# Side-chain swaps in a minibinder against a Vibrionaceae acetyltransferase

The chosen site on this Vibrionaceae acetyltransferase posed a mixed chemical problem. Its helices and strands presented aliphatic and aromatic side chains, which favor burial, among amides, hydroxyls and carboxylates, which need water or a polar partner. A binder had to accommodate both on one surface.

Target sequence: MNIRHATEGDFDFLFDLKKYAEYGPITANFGWDEGVQRAMHEQEWEEARPEIIEVDGERVGCYLVQDKRDHWYFARFFIMPQMQGKGLGSKILSMVLAKADKLSMPVALCYLRGNRVGELYRRFGFEVTQETVNFIYMYRGCIEGRESPIIESNS

Starting 68-residue minibinder: MSREEIREEAEKLLEEMRERLEEAEGDEEKLREIIAEYKKKLNKYEVDLEDPALREFFFMIAFFFLRR

Here is the predicted structure of the unmutated complex.
């Protein structure tokens, strides 16, 4: 397994990968329009370049970690269907979370409601912090300070 | 507001924006005016800085109507 930064040659692969991973959830929550999704992909590409996951010289997935000062934001985590169910997602998450734990960094993420990836995140210590109409938000505290209380808000 | 309340309010604004865009369908100048208005409203909640999912939702709605 090899991890590298995305380059210009990865642009089309990343669109195909997003479609494989999110066509179902996007269709269920918003509806899929190819032109809209390509425009969004261009926007996402201009904002940040993800890491490319390679196995035996083949591109098989991606992920993005964004440093938000007091936590990491884990995003765009997609794996090609033919590589799913082989422990690759668990290996990537273990690697990313080990680095976060070494830095005492909590990790947050969000995914579209209906996406099965939430089962994987829960196994790695992410807990749901909020569910909205379209999104599931999750959070994983650092090793020694991790808590799961319901926090009441006074707004 | 709590972070949770901000997320709920922002999604309400996005659904309101969608409804107004549906009413303005076919009028590109009005569509762009509505999109700009709601971008400003969402910026008051600092969504661009703290909630990538809501930012992506905003753009998905906006692009849907502008690309028709």
């Amino acid at each position: 397994m090899n991890i590298r930064h995305a380059t210009e040659g990865d642009f089309d692969f990343l669109f195909d990968l997003k479609k494989y991973a999110e066509y179902g959830p996007i269709t269920a929550n918003f509806g899929w329009d190819e032109g809209v999704q390509r425009a969004m992909h261009e926007q996402e590409w201009e904002e940040a370049r993800p890491e490319i996951i390679e196995v035996d010289g083949e591109r098989v997935g991606c992920y993005l970690v964004q440093d938000k000062r007091d936590h990491w934001y884990f995003a765009r985590f997609f794996i090609m269907p033919q590589m799913q169910g082989k422990g690759l997602g668990s290996k990537i998450l273990s690697m990313v979370l080990a680095k976060a734990d070494k830095l005492s960094m909590p990790v947050a993420l969000c995914y579209l409601r209906g996406n099965r990836v939430g089962e994987l995140y829960r196994r790695f210590g992410f807990e749901v912090t909020q569910e909205t109409v379209n999104f599931i938000y999750m959070y994983r505290g650092c090793i020694e300070g991790r808590e799961s209380p319901i926090i009441e808000s006074n707004s | 507001m709590s972070r949770e309340e901000i997320r709920e309010e922002a999604e309400k604004l996005l659904e309101e924006m969608r409804e107004r865009l549906e009413e303005a369908e076919g009028d590109e100048e009005k569509l762009r005016e509505i999109i700009a208005e709601y971008k400003k409203k969402l910026n008051k909640y600092e969504v661009d800085l703290e909630d990538p999912a809501l930012r992506e939702f905003f753009f998905m709605i906006a692009f849907f109507f502008l690309r028709r």

Every structure and outcome below came from computational prediction, and none was tested experimentally. Each variant was made from, and compared with, the best design so far, called the incumbent. All swaps were in the binder.

In the starting model, binder helix 3 ran from the target's Tyr73, Cys110 and Phe135, past Phe30 and Met40, to Val36. Binder helix 1 met the target's Gln130, Thr132 and Tyr137.

## Helix 3 and the chain termini

The first variant combined M1G, L54R, E56D and R67M, and it underperformed the starting design in silico. No reliable binding arrangement emerged, so its contacts were unknown. Binder Glu56 had lain against the target's Met40 and near the like-charged Glu44. Aspartate kept that charge on a shorter side chain, although the other swaps may have mattered as much.

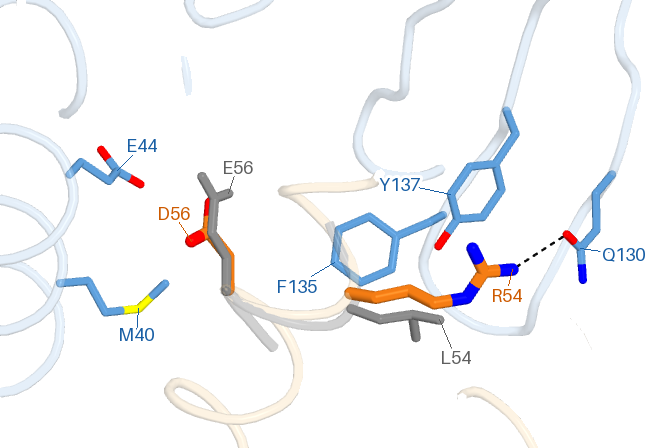
E56D and L54R near target Met40, Glu44 and Tyr137, with old side chains gray, new ones orange and target residues blue, as in all close-ups. Only one of the repeated predictions is pictured each time, with dashes for its possible hydrogen bonds; a bond that most other predictions lack is treated as absent in the text.

S2R, E4R and F63V together were expected to hurt, and this variant could not be placed with confidence. Binder Phe63 had covered the target's Val36, Ala39 and Met40, a span that valine might not reach. Binder Glu4, which had formed a backbone hydrogen bond to target Gln130, also had its charge reversed.

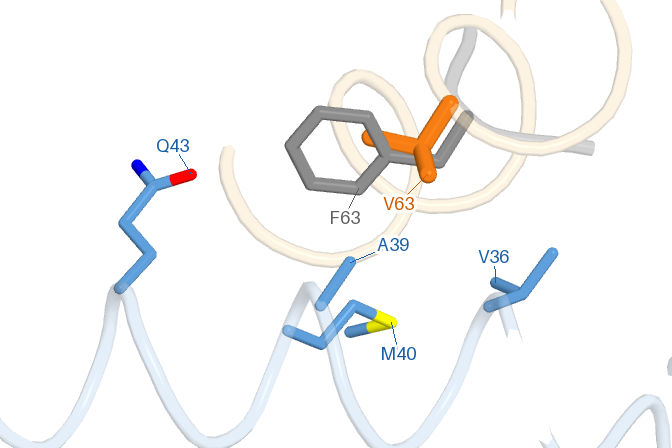
F63V with target Val36, Ala39, Met40 and Gln43.

A variant carrying E4D, F64L and R67Q underperformed in silico. Its position on the target was uncertain. The swaps shortened the binder's acid beside target Gln130, removed a ring that had only grazed target Val36, and neutralized an arginine lying over target Gly35 and Val36. None could be singled out.

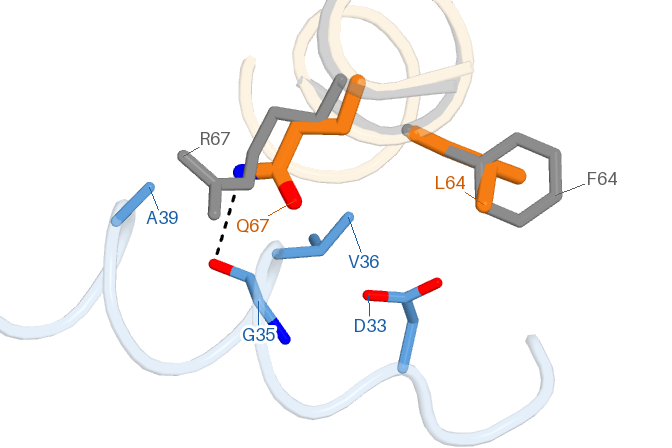
R67Q and F64L near target Asp33, Gly35, Val36 and Ala39.

The prediction for L54K, E56K, F59M and R67W was unfavorable, so the starting design remained the incumbent. Lysine at binder position 56 might have complemented the target's Glu44, but no dependable complex formed in the model. Reversing that charge was not enough in this combination.

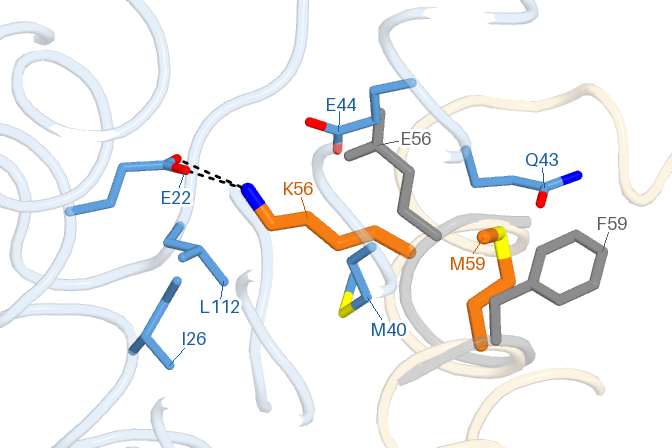
E56K and F59M near target Ile26, Met40, Gln43 and Glu44.

With A53G, E56F and F63H, the binder outperformed the starting design in silico and became the incumbent. Its orientation shifted, and binder Phe56 settled against the target's Ile26, Phe30, Met40 and Phe135, replacing an acid near Glu44 with a ring suited to nonpolar neighbors. Binder His63 kept contact with target Val36 and Ala39 and added a hydrogen bond to Gln43. Binder Gly53 only brushed target Cys110 and Phe135, where alanine had rested. The individual contributions could not be separated.

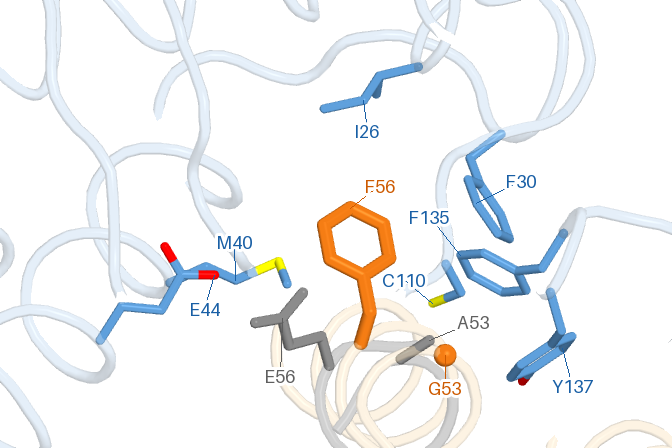
E56F and A53G among target Ile26, Phe30, Met40, Glu44, Cys110 and Phe135.

## Helix 3 against the target's aromatic residues

F57I alone was expected to help and was carried forward. In the incumbent, binder Phe57 had contacted only the target's Phe30, whereas isoleucine reached Phe135 as well. Binder Phe59 also gained contact with target Met40. The compact, branched side chain probably fitted between the target's rings more readily than another ring did.

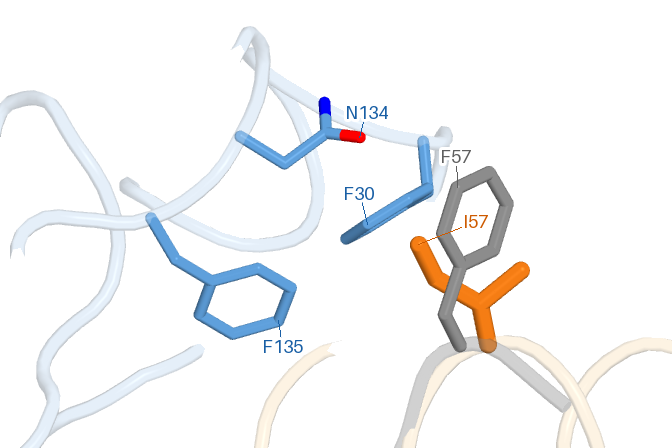
F57I with target Phe30, Asn134 and Phe135.

P52S with G53Y underperformed the incumbent by a wide margin in silico, with no trustworthy arrangement to inspect. Binder Pro52 had rested on the target's Tyr73 and Cys110, and the backbone of Gly53 had been hydrogen-bonded to target Tyr137. Tyrosine may have been too bulky for so close an approach, and serine gave up proline's rigid, nonpolar ring.

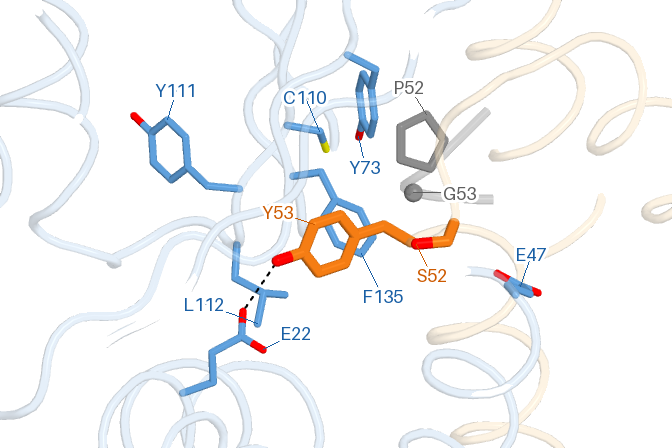
G53Y and P52S near target Tyr73, Cys110 and Phe135.

F56W and H63M were expected to hurt severely. Binder Trp56 touched the same target residues as phenylalanine had, but neighboring Ile57 lost target Phe30, suggesting crowding by the larger ring. Binder Met63 lost the hydrogen bond to target Gln43 and the contact with Met40. A new contact between binder Phe59 and target Ala39 did not compensate, and either swap could have been responsible.

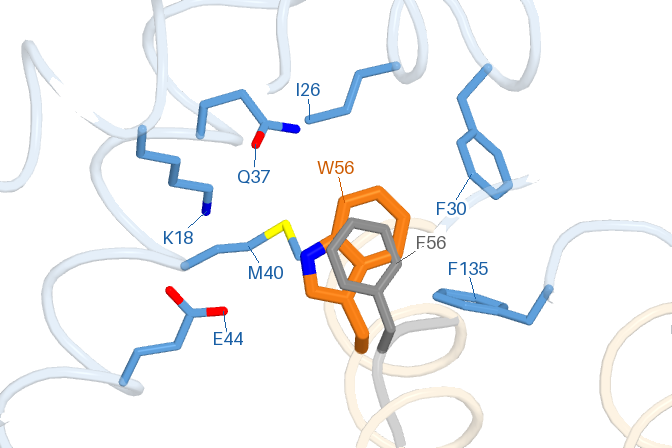
F56W among target Ile26, Phe30, Met40 and Phe135.

## The margins of the interface

The pair E46G and L54I outperformed the incumbent in silico and replaced it. Binder position 46, in a loop, had no lasting target contact before or after, and Ile54 grazed target Tyr137 much as leucine had. Binder Arg67 lost its contact with target Gly35. The contacts did not explain the gain.

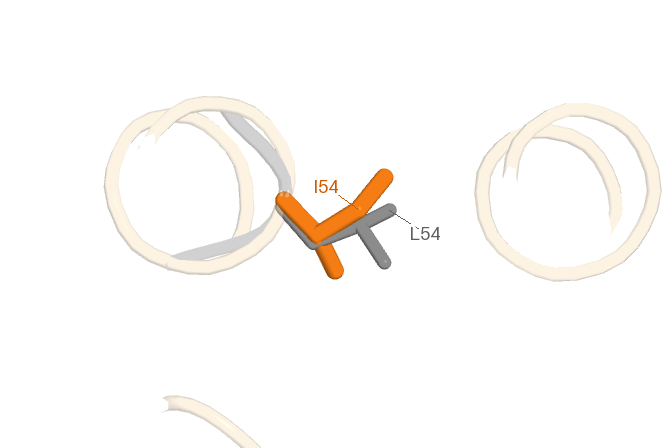
L54I, with no target residue close enough to be drawn.

I61L and A62V were expected to help, and both were kept. Neither helix 3 position made a persistent contact with the target in either form. Any benefit may have come from packing within the binder.

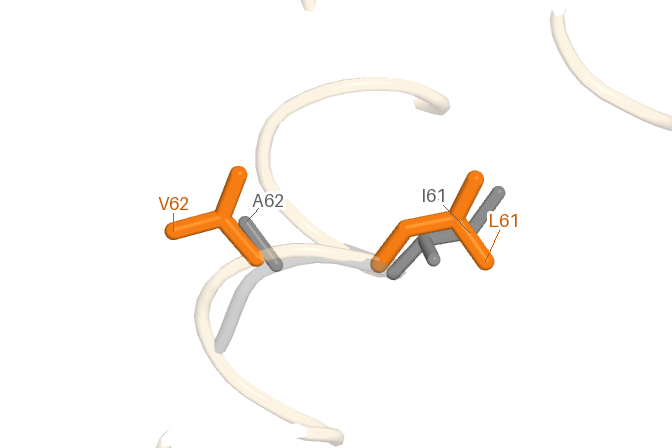
I61L and A62V, with no target residue near enough to appear.

## Helix 1 and the middle of helix 3

Combining R3K, E8D, A10G and E25I gave a variant that outperformed the incumbent in silico and took its place. Binder Glu8 had only skimmed the target's Gln130, but Asp8 formed a hydrogen bond to it, perhaps because the shorter acid was better positioned for the amide. Binder Arg7 gained contact with target Thr132. Lys3, Gly10 and Ile25 of the binder made no stable target contacts, and no swap could be credited alone.

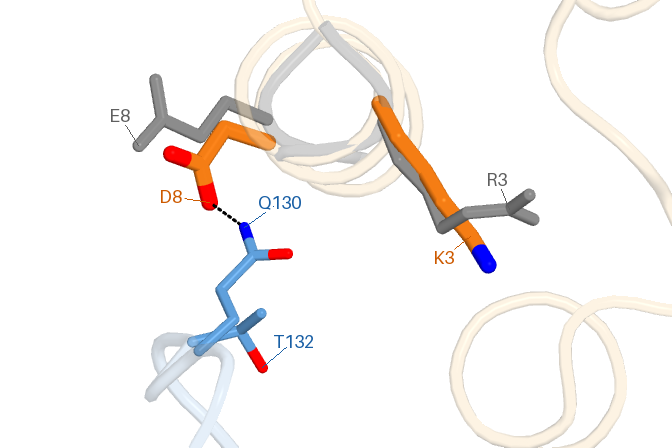
E8D and R3K near target Gln130 and Thr132.

R7F with I57V was expected to hurt. Binder Phe7 covered the same target residues as arginine but could not hydrogen-bond to Gln130, and binder Glu4 and Asp8 lost their bonds to that residue too. Binder Val57, one carbon smaller than isoleucine, kept target Phe30 but no longer reached Phe135. New contacts with target Val133 and Val36 evidently did not offset these polar and nonpolar losses.

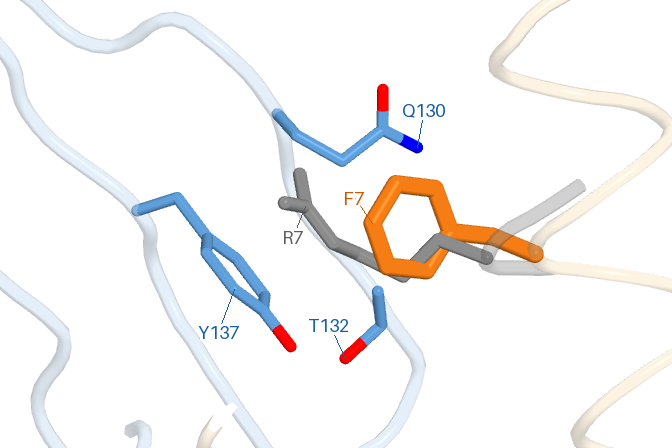
R7F with target Gln130, Thr132 and Tyr137.

The variant with K3L and F59H underperformed in silico. Binder His59 lay against the target's Gln43 as phenylalanine had, and Leu3 just reached target Gln130. The only contact lost was between binder Arg7 and target Thr132, which left the cause unclear.

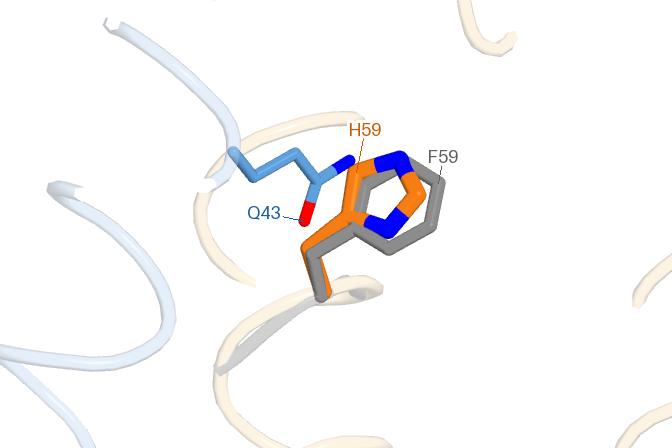
F59H beside target Gln43.

Introducing E4R, E11R and F59I was expected to hurt. Binder Arg4 hydrogen-bonded to the backbone of target Thr129, in place of the earlier bond to Gln130. Binder Arg11 left the target, giving up glutamate's hydrogen bond to Thr132, and Arg7 lost that threonine as well. Binder Ile59 added target Met40 and Arg67 paired with target Asp33, so the weakened hold on Thr132 was a plausible, though unisolated, cause.

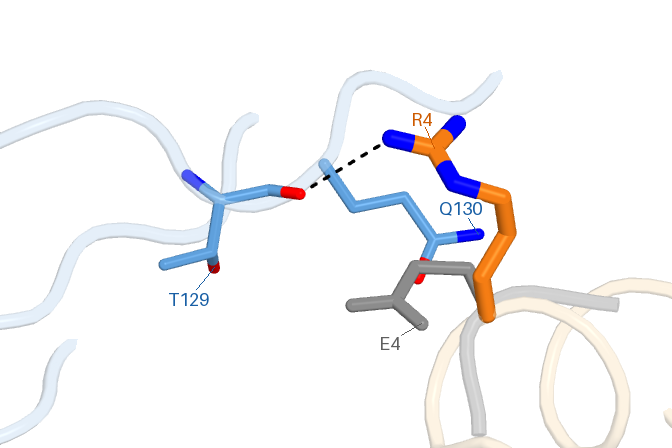
E4R near target Thr129 and Gln130.

## The C-terminal part of helix 3

I57K, M60S, V62A and H63F together underperformed the incumbent heavily in silico. Binder Met60 had lain across the target's Phe30 and Met40, whereas serine only grazed Val36 and Met40. Binder Lys57 kept both aromatic contacts and hydrogen-bonded to target Asn134, but brought a charge to a nonpolar patch. Binder Phe63 could not maintain the bond to target Gln43, and Glu11 lost its bond to target Thr132. Poorer nonpolar burial and the missing bonds may all have contributed.

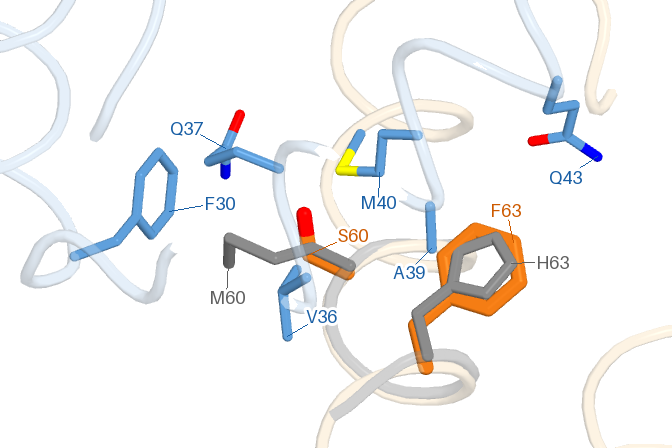
H63F and M60S near target Phe30, Val36, Ala39, Met40 and Gln43.

R67P and R68Q left the prediction essentially level, and the incumbent stood. Both binder positions withdrew from the target, ending the salt bridge from Arg68 to target Asp33, while binder Met60 and His63 gained contact with target Val36. The terminal salt bridge appeared dispensable, or at least replaceable.

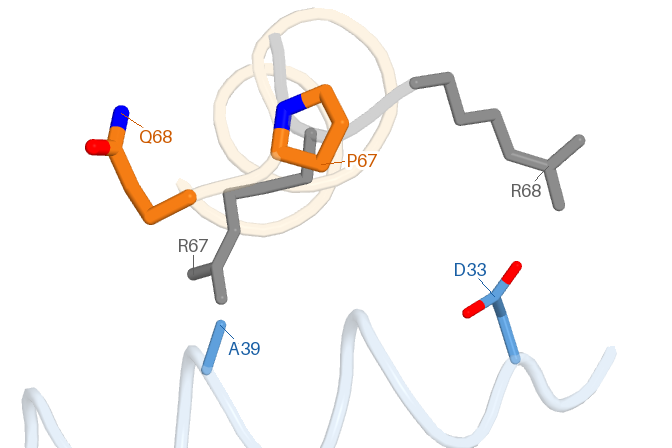
R67P and R68Q near target Asp33 and Ala39.

K40E with F64Y was expected neither to help nor to hurt, and was not adopted. Binder position 40, in helix 2, stayed clear of the target with either charge. Binder Tyr64 rested on target Val36 as phenylalanine had, so the added hydroxyl seemed to be tolerated.

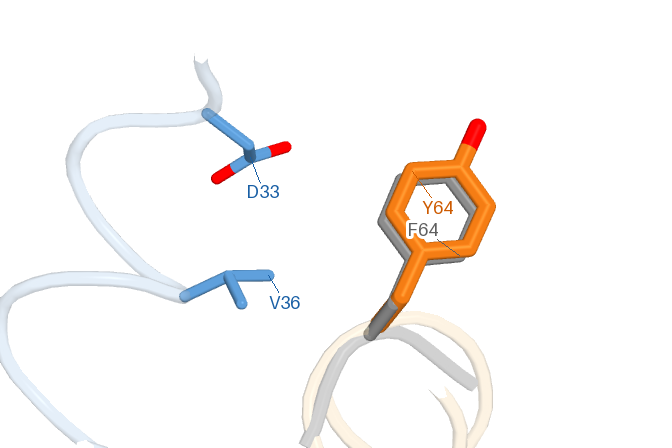
F64Y with target Asp33 and Val36.

F59T alone performed on a par with the incumbent in silico and was not retained. Binder Thr59 touched the target's Met40 instead of Gln43, and binder Arg67 formed a salt bridge with target Asp33. An aromatic ring therefore seemed unnecessary at position 59, although the earlier variants with methionine, histidine or isoleucine there had underperformed alongside other swaps.

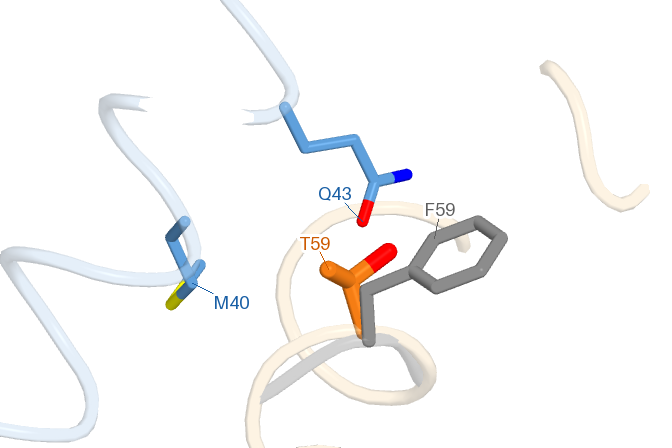
F59T near target Met40 and Gln43.

## The interface as a whole

The best design overall carried R3K, E8D, A10G, E25I, E46G, A53G, L54I, E56F, F57I, I61L, A62V and F63H. It far outperformed the starting design in silico, and its interface was predicted with confidence.

Final sequence: MSKEEIRDEGEKLLEEMRERLEEAIGDEEKLREIIAEYKKKLNKYGVDLEDPGIRFIFFMLVHFFLRR

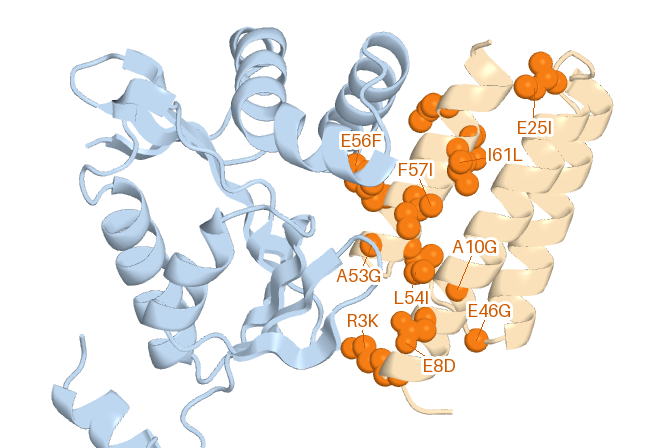
The final complex, with the target pale blue, the binder pale orange and side chains that differ from the start as orange spheres.

The predictions favored a nonpolar center on binder helix 3, with Phe56, Ile57 and Met60 covering the target's Ile26, Phe30, Met40 and Phe135. At the start of that helix, they favored binder Pro52 against target Tyr73 and Cys110, and a minimal residue at 53, whose backbone joined binder Asp51 in hydrogen bonding to target Tyr137. Farther along, binder His63 combined contact with target Ala39 and Met40 with a hydrogen bond to Gln43.

Around this center, the predictions favored polar partners: binder Glu4, Arg7 and Asp8 for target Gln130, Glu11 for target Thr132, and Arg55 for target Glu47. Binder positions 59, 64, 67 and 68 accepted at least some substitutions with little predicted effect.

The changes to avoid, on these predictions, were bulk at binder position 53, charge or tryptophan at 56, valine or lysine at 57, a small polar residue at 60, and loss of the hydrogen bonds made from 7, 11 and 63. Each was seen only alongside other swaps, so these cautions were less certain than the predicted preference for isoleucine over phenylalanine at 57, which was tested alone.